# Minibinder recognition of an Actinomycetota zinc metalloprotease

The target is a zinc metalloprotease from Actinomycetota.

Target sequence: MAVRMSPQRFEELVSDALDEIPVELAKAIDNVVVLVEARHPDEPDLLGLYEGIALTERDTTYFGSLPDTITIYRDALLDVCDSEADVVDEVTVTVIHEVAHHFGIDDERLHELGWA

Starting binder sequence: SIYEQVKNIKNEEDLLKLLEEVKKSENAVRKMYWIVEVLVELGKEKSIIRKAARVFKEYLEEKGLVIVNKSQKEFLEEAAN

All structures and binding outcomes described here are computed, not measured.

## The binder loop at target Leu18 and Val34

The first candidate, N69L in the loop before binder helix 5, is predicted to improve binding. Asn69 rests only against Val34 in a target strand, whereas Leu69 also reaches the target's helical residues Leu18 and Ile29. A nonpolar side chain probably suits this hydrophobic patch better than an amide does. The candidate becomes the parent sequence, the best so far and the basis for further mutations.

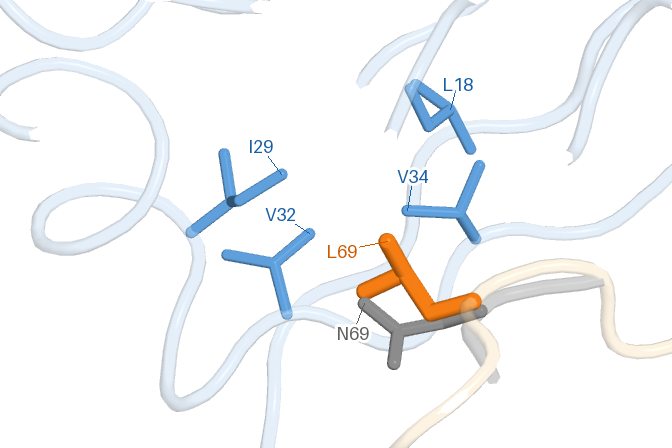
N69L beside target Leu18, Ile29, Val32 and Val34, with the old side chain gray, the new one orange and target residues blue. Only one of the repeated predictions is pictured each time, with dashes for its possible hydrogen bonds; the description keeps to bonds found in a majority of the models.

At the same position, L69F ranks lower than the parent sequence. Phenylalanine touches the same target residues as leucine, but neighboring binder Val68 loses its backbone hydrogen bond to target Ser15. The bulkier ring may shift the loop, so Leu69 stays.

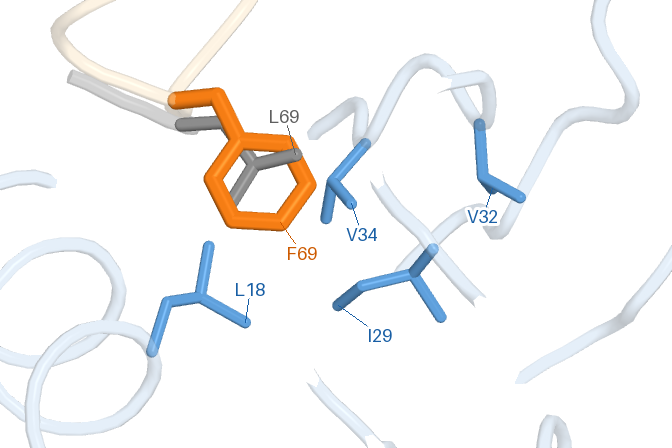
L69F with target Leu18, Ile29, Val32 and Val34.

## Target Phe63 and the strand around Val33

With E41K in binder helix 3, predicted affinity decreases sharply. Glu41 lies against Phe63 in a target loop, while the mutant cannot be placed reliably on the target. Glu41 has no salt bridge to the target to lose, so its contacts do not explain the cost of reversing the charge.

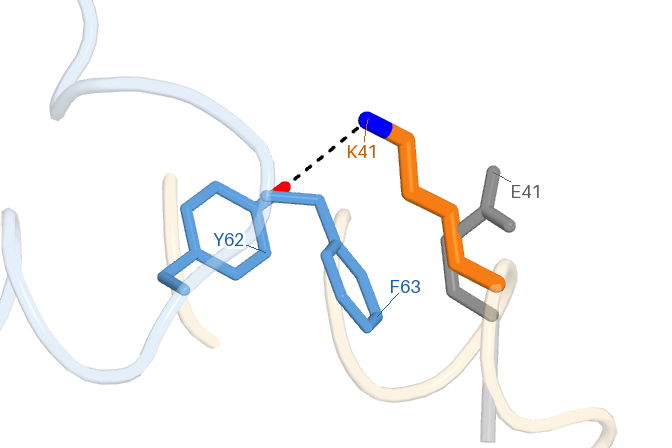
E41K near target Tyr62 and Phe63.

The loop mutation I67S is predicted to impair binding severely. Binder Ile67 covers target Val33, and with serine the complex has no dependable arrangement. A small polar group likely cannot replace that hydrophobic contact.

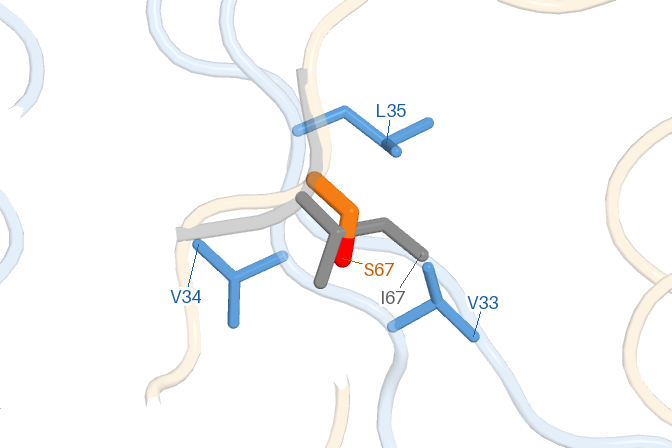
I67S alongside target Val33, Val34 and Leu35.

Q72I, in binder helix 5, ranks far lower. Gln72 hydrogen-bonds to the target backbone at Val32 and Val34, which an isoleucine side chain cannot do. This is a plausible cause, although the mutant's binding geometry is uncertain.

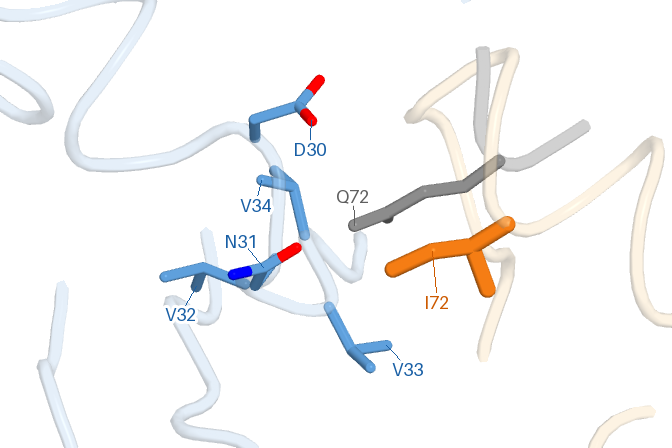
Q72I beside the target stretch from Asp30 to Val34.

Back in the loop, L65F underperforms badly in silico. Binder Leu65 leans on target Glu37, and the phenylalanine variant yields no trustworthy model of the complex. The ring may be hard to accommodate, but the contacts leave the cause open.

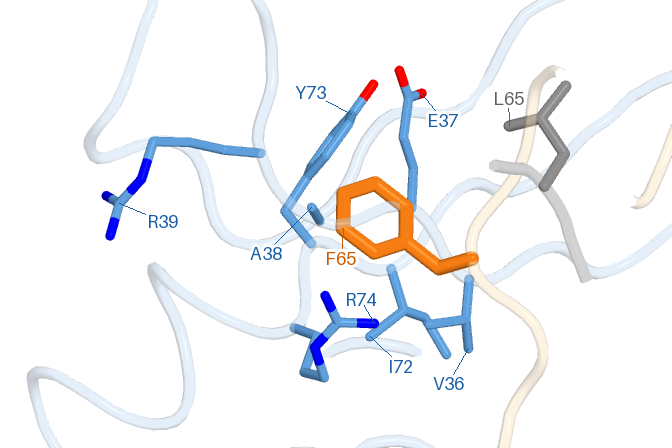
L65F laid onto the parent sequence's pose, near target Val36, Glu37, Ala38 and Tyr73.

I67W, also in the loop, is predicted to be very harmful. In place of isoleucine's defined contact with target Val33, the whole binder's position becomes doubtful. Together with the serine result, this suggests that the site needs a hydrophobic group of moderate size.

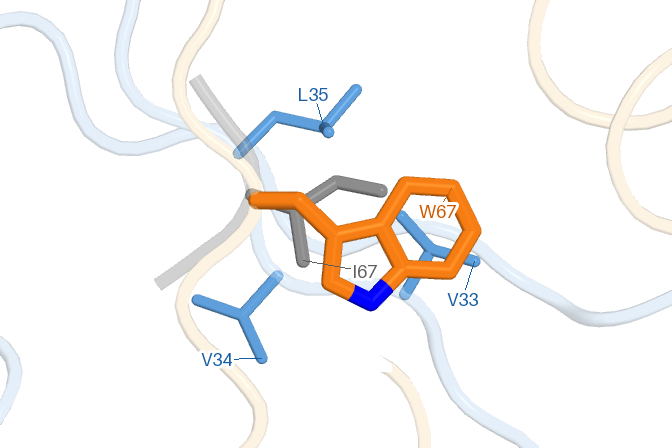
I67W with target Val33, Val34 and Leu35.

Spanning helix 3, the loop and helix 5, V38K/E41K/V66S/Q72Y ranks far lower. In the parent sequence, Val38 and Glu41 meet target Phe63, Val66 touches target Glu11 and pairs its backbone with target Val36, and Gln72 bonds to the same strand. The candidate has no reliable placement, and no single mutation can be blamed.

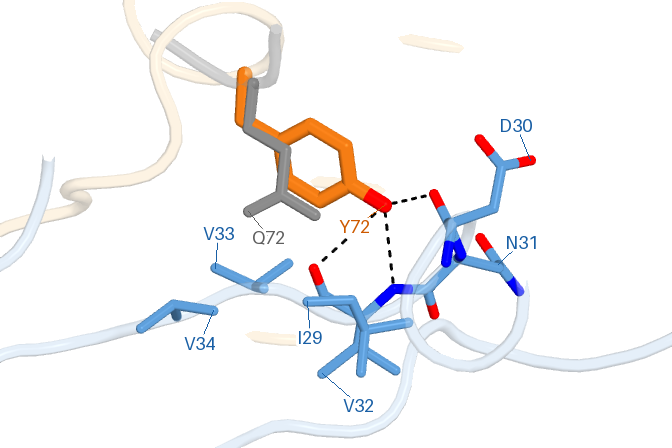
Q72Y beside target residues Ile29 through Val34.

Predicted affinity also decreases steeply with K31Y/W34Y/V68T/Q72Y. Before mutation, binder Lys31 and Trp34 in helix 3 lie against target Leu66, with Trp34 also on Pro67, and binder Val68 sits among target Val14, Val34 and Val36. The new contacts are uncertain. A threonine hydroxyl among valines and the loss of the Gln72 amide could both contribute.

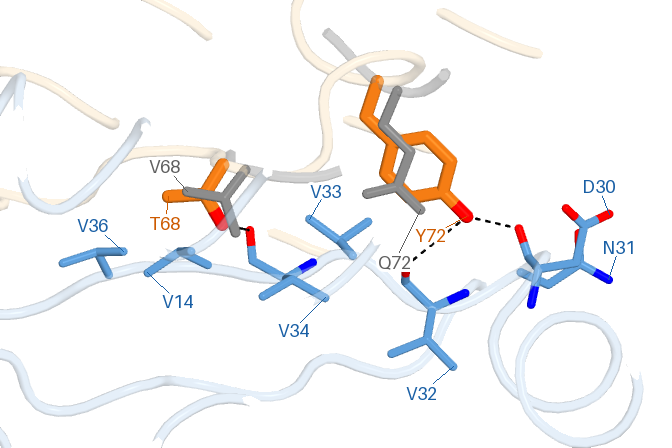
V68T and Q72Y with target Val14, Val32, Val33, Val34 and Val36.

On its own, Q72F is predicted to impair binding greatly. The ring spreads over target Asp30, Asn31, Val32 and Val33, but glutamine's hydrogen bonds disappear, as does the bond from binder Val68 to target Ser15. Broader contact apparently cannot make up for polar pairing with the strand backbone.

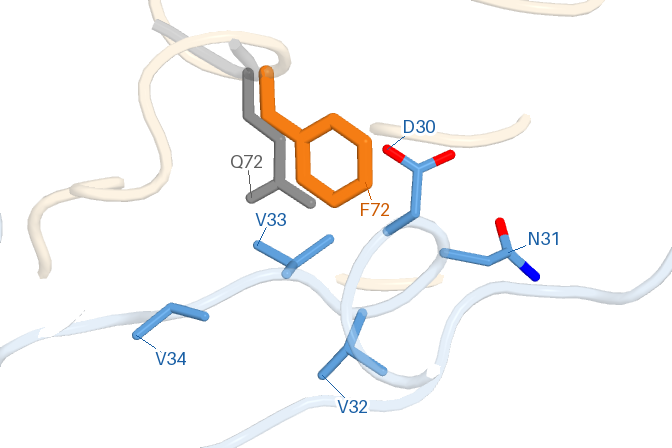
Q72F against target Asp30, Asn31, Val32, Val33 and Val34.

## Helix 3 and the surrounding interface

E41G ranks lower than the parent sequence, which still carries only N69L. Glycine scarcely reaches target Phe63, although binder Leu42 now meets that ring, and binder Tyr3 and Arg30 pick up target Thr61 and Ile53, respectively. The cost may come from lost side-chain contact or from glycine's tendency to loosen a helix.

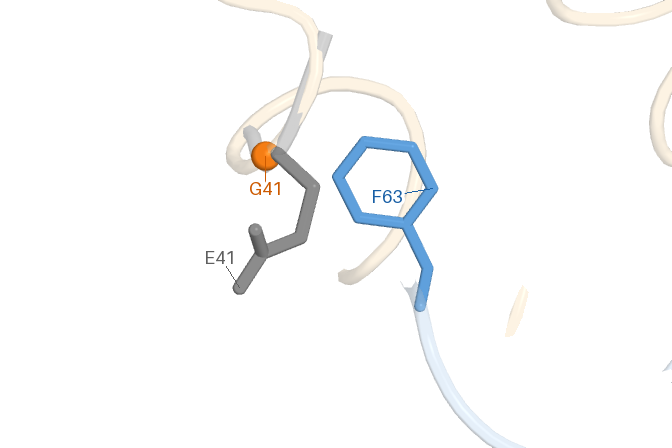
E41G next to target Phe63.

The combination E41F/L65K/L69E/K70A underperforms in silico. Binder Phe41 keeps contact with target Phe63, and Lys65 adds a salt bridge to target Glu37. However, Glu69 brings a charge to the hydrophobic patch and misses target Ile29, while Ala70 in helix 5 gives up lysine's salt bridges to target Asp16 and Asp19. These losses plausibly outweigh the gain, though their shares cannot be separated.

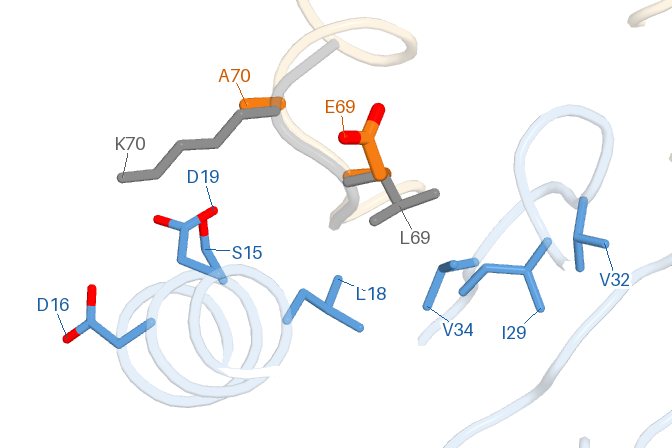
L69E and K70A with target Asp16, Leu18, Asp19, Ile29 and Val34.

With K31I in helix 3, predicted affinity increases greatly. Both side chains touch Leu66 in a target loop, so no new partner accounts for the effect. Isoleucine may offer that leucine a better nonpolar surface than a flexible, charged lysine does. K31I joins N69L in the parent sequence.

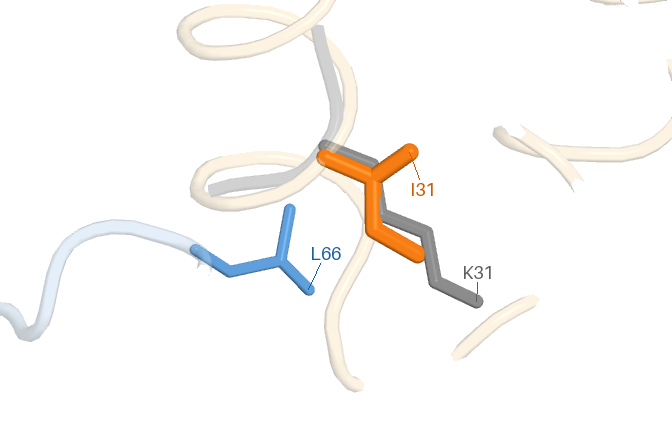
K31I beside target Leu66.

Y3A/R30Q/E41K/V66S, spread over helix 1, helix 3 and the loop, outperforms this parent sequence in silico. Ala3 keeps target Phe63 but loses Tyr62. Gln30 gives up arginine's salt bridge to target Asp68 and its bonds to the backbone of Ile53 and Pro67, and instead nestles against target Ile53, Pro67 and Thr69. Lys41 hydrogen-bonds to the target backbone at Phe63, and Ser66 adds a hydrogen bond to target Glu11 while preserving the backbone pairing with Val36.

Elsewhere, binder Asn27 now touches target Ile53 and bonds to Glu57, and binder Trp34 bonds to the backbone of target Gly64. The new polar contacts may together repay the losses, but no mutation earns individual credit. Since E41K ranks far lower when made alone on the earlier parent sequence, its effect seems to depend on context. All four mutations are carried forward.

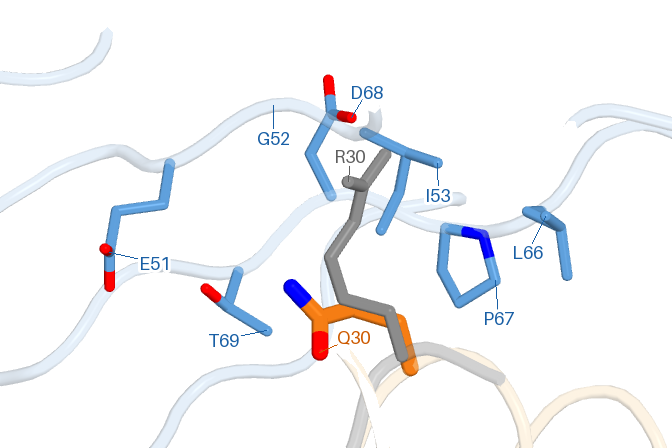
R30Q among target Ile53, Leu66, Pro67, Asp68 and Thr69.

## The target strand and the loop around Pro67

A3P/L65K/L69E/Q72L is predicted to be strongly harmful. Pro3 in helix 1 still meets target Phe63, and Lys65 forms a salt bridge with target Glu37. Yet Glu69 leaves the hydrophobic patch and only grazes target Val32, Leu72 has no lasting target contact, and binder Asn27 and Lys41 lose their hydrogen bonds. The earlier single mutations make positions 69 and 72 the likeliest causes, and the parent sequence is retained.

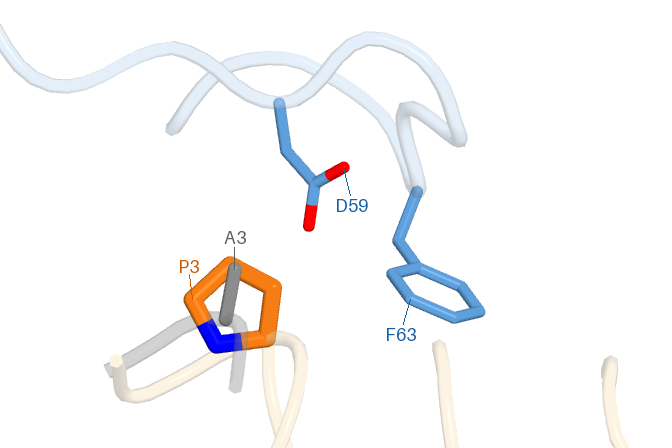
A3P near target Asp59 and Phe63.

Q30R/L42F/L65V/Q72I ranks far lower as well. Arg30 regains its bond to the backbone of target Pro67 without the Asp68 salt bridge, and Val65 touches target Leu35 as well as Glu37. Phe42 in helix 3 loses leucine's contact with target Phe63, while Ile72 rests on target Val33 without bonding to the strand. The hydrogen bonds from binder Asn27 and Trp34 also vanish. Q72I, very costly alone, may explain much of the decline.

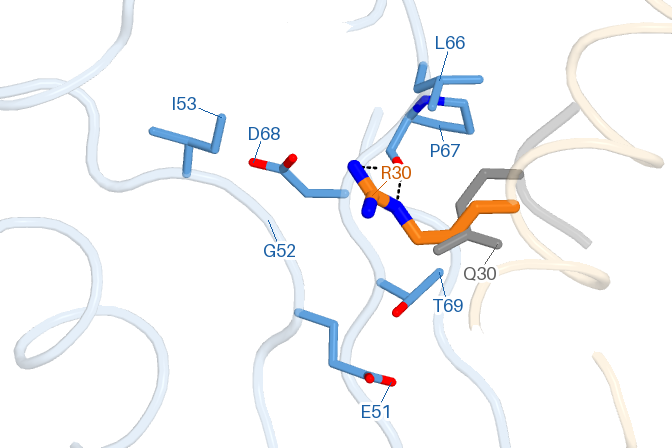
Q30R with target Ile53, Leu66, Pro67, Asp68 and Thr69.

## The interface as a whole

The best candidate overall carries Y3A/R30Q/K31I/E41K/V66S/N69L. It ranks far higher than the starting binder, and its interface is modelled with confidence.

Final binder sequence: SIAEQVKNIKNEEDLLKLLEEVKKSENAVQIMYWIVEVLVKLGKEKSIIRKAARVFKEYLEEKGLSIVLKSQKEFLEEAAN

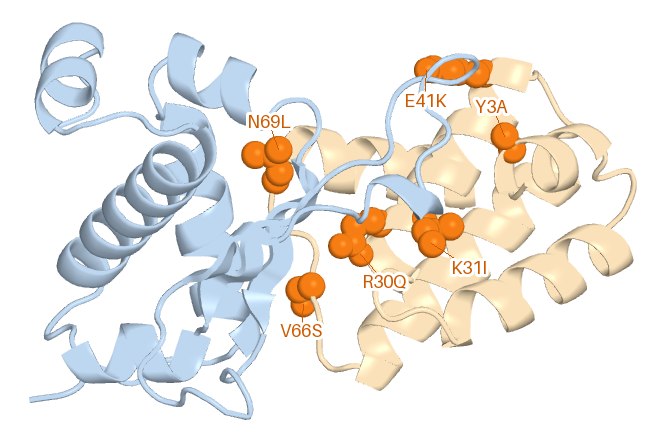
The whole final complex, with the target pale blue, the binder pale orange and side chains that differ from the start as orange spheres.

The predictions favor a binder loop that pairs its backbone, at positions 66 and 68, with target Val36 and Val34. Along this loop they favor aliphatic side chains of moderate size: Leu65 on target Glu37, Ile67 on target Val33, Val68 among the target's valines, and Leu69 on target Leu18, Ile29 and Val34. Polar groups complete this side, with Gln72 bonding to the strand backbone, Ser66 to target Glu11, and Lys70 pairing with target Asp19.

On helix 3, the predictions favor nonpolar surface: Val29 and Tyr33 against the target strand, Trp34 on target Leu66 and Pro67, and Val38 and Leu42 on target Phe63. Isoleucine is strongly preferred to lysine at position 31, although it is not among the final model's steady contacts. Ala3, Gln30, Lys41 and Ser66 are supported only as a set.

The predictions disfavor aromatic rings at binder positions 65, 67 and 69, serine at 67, glycine or an unaccompanied change to lysine at 41, and probably a negative charge at 69. Most consistently, they argue against trading Gln72 for a hydrophobic or aromatic residue, since every candidate that does so ranks far lower.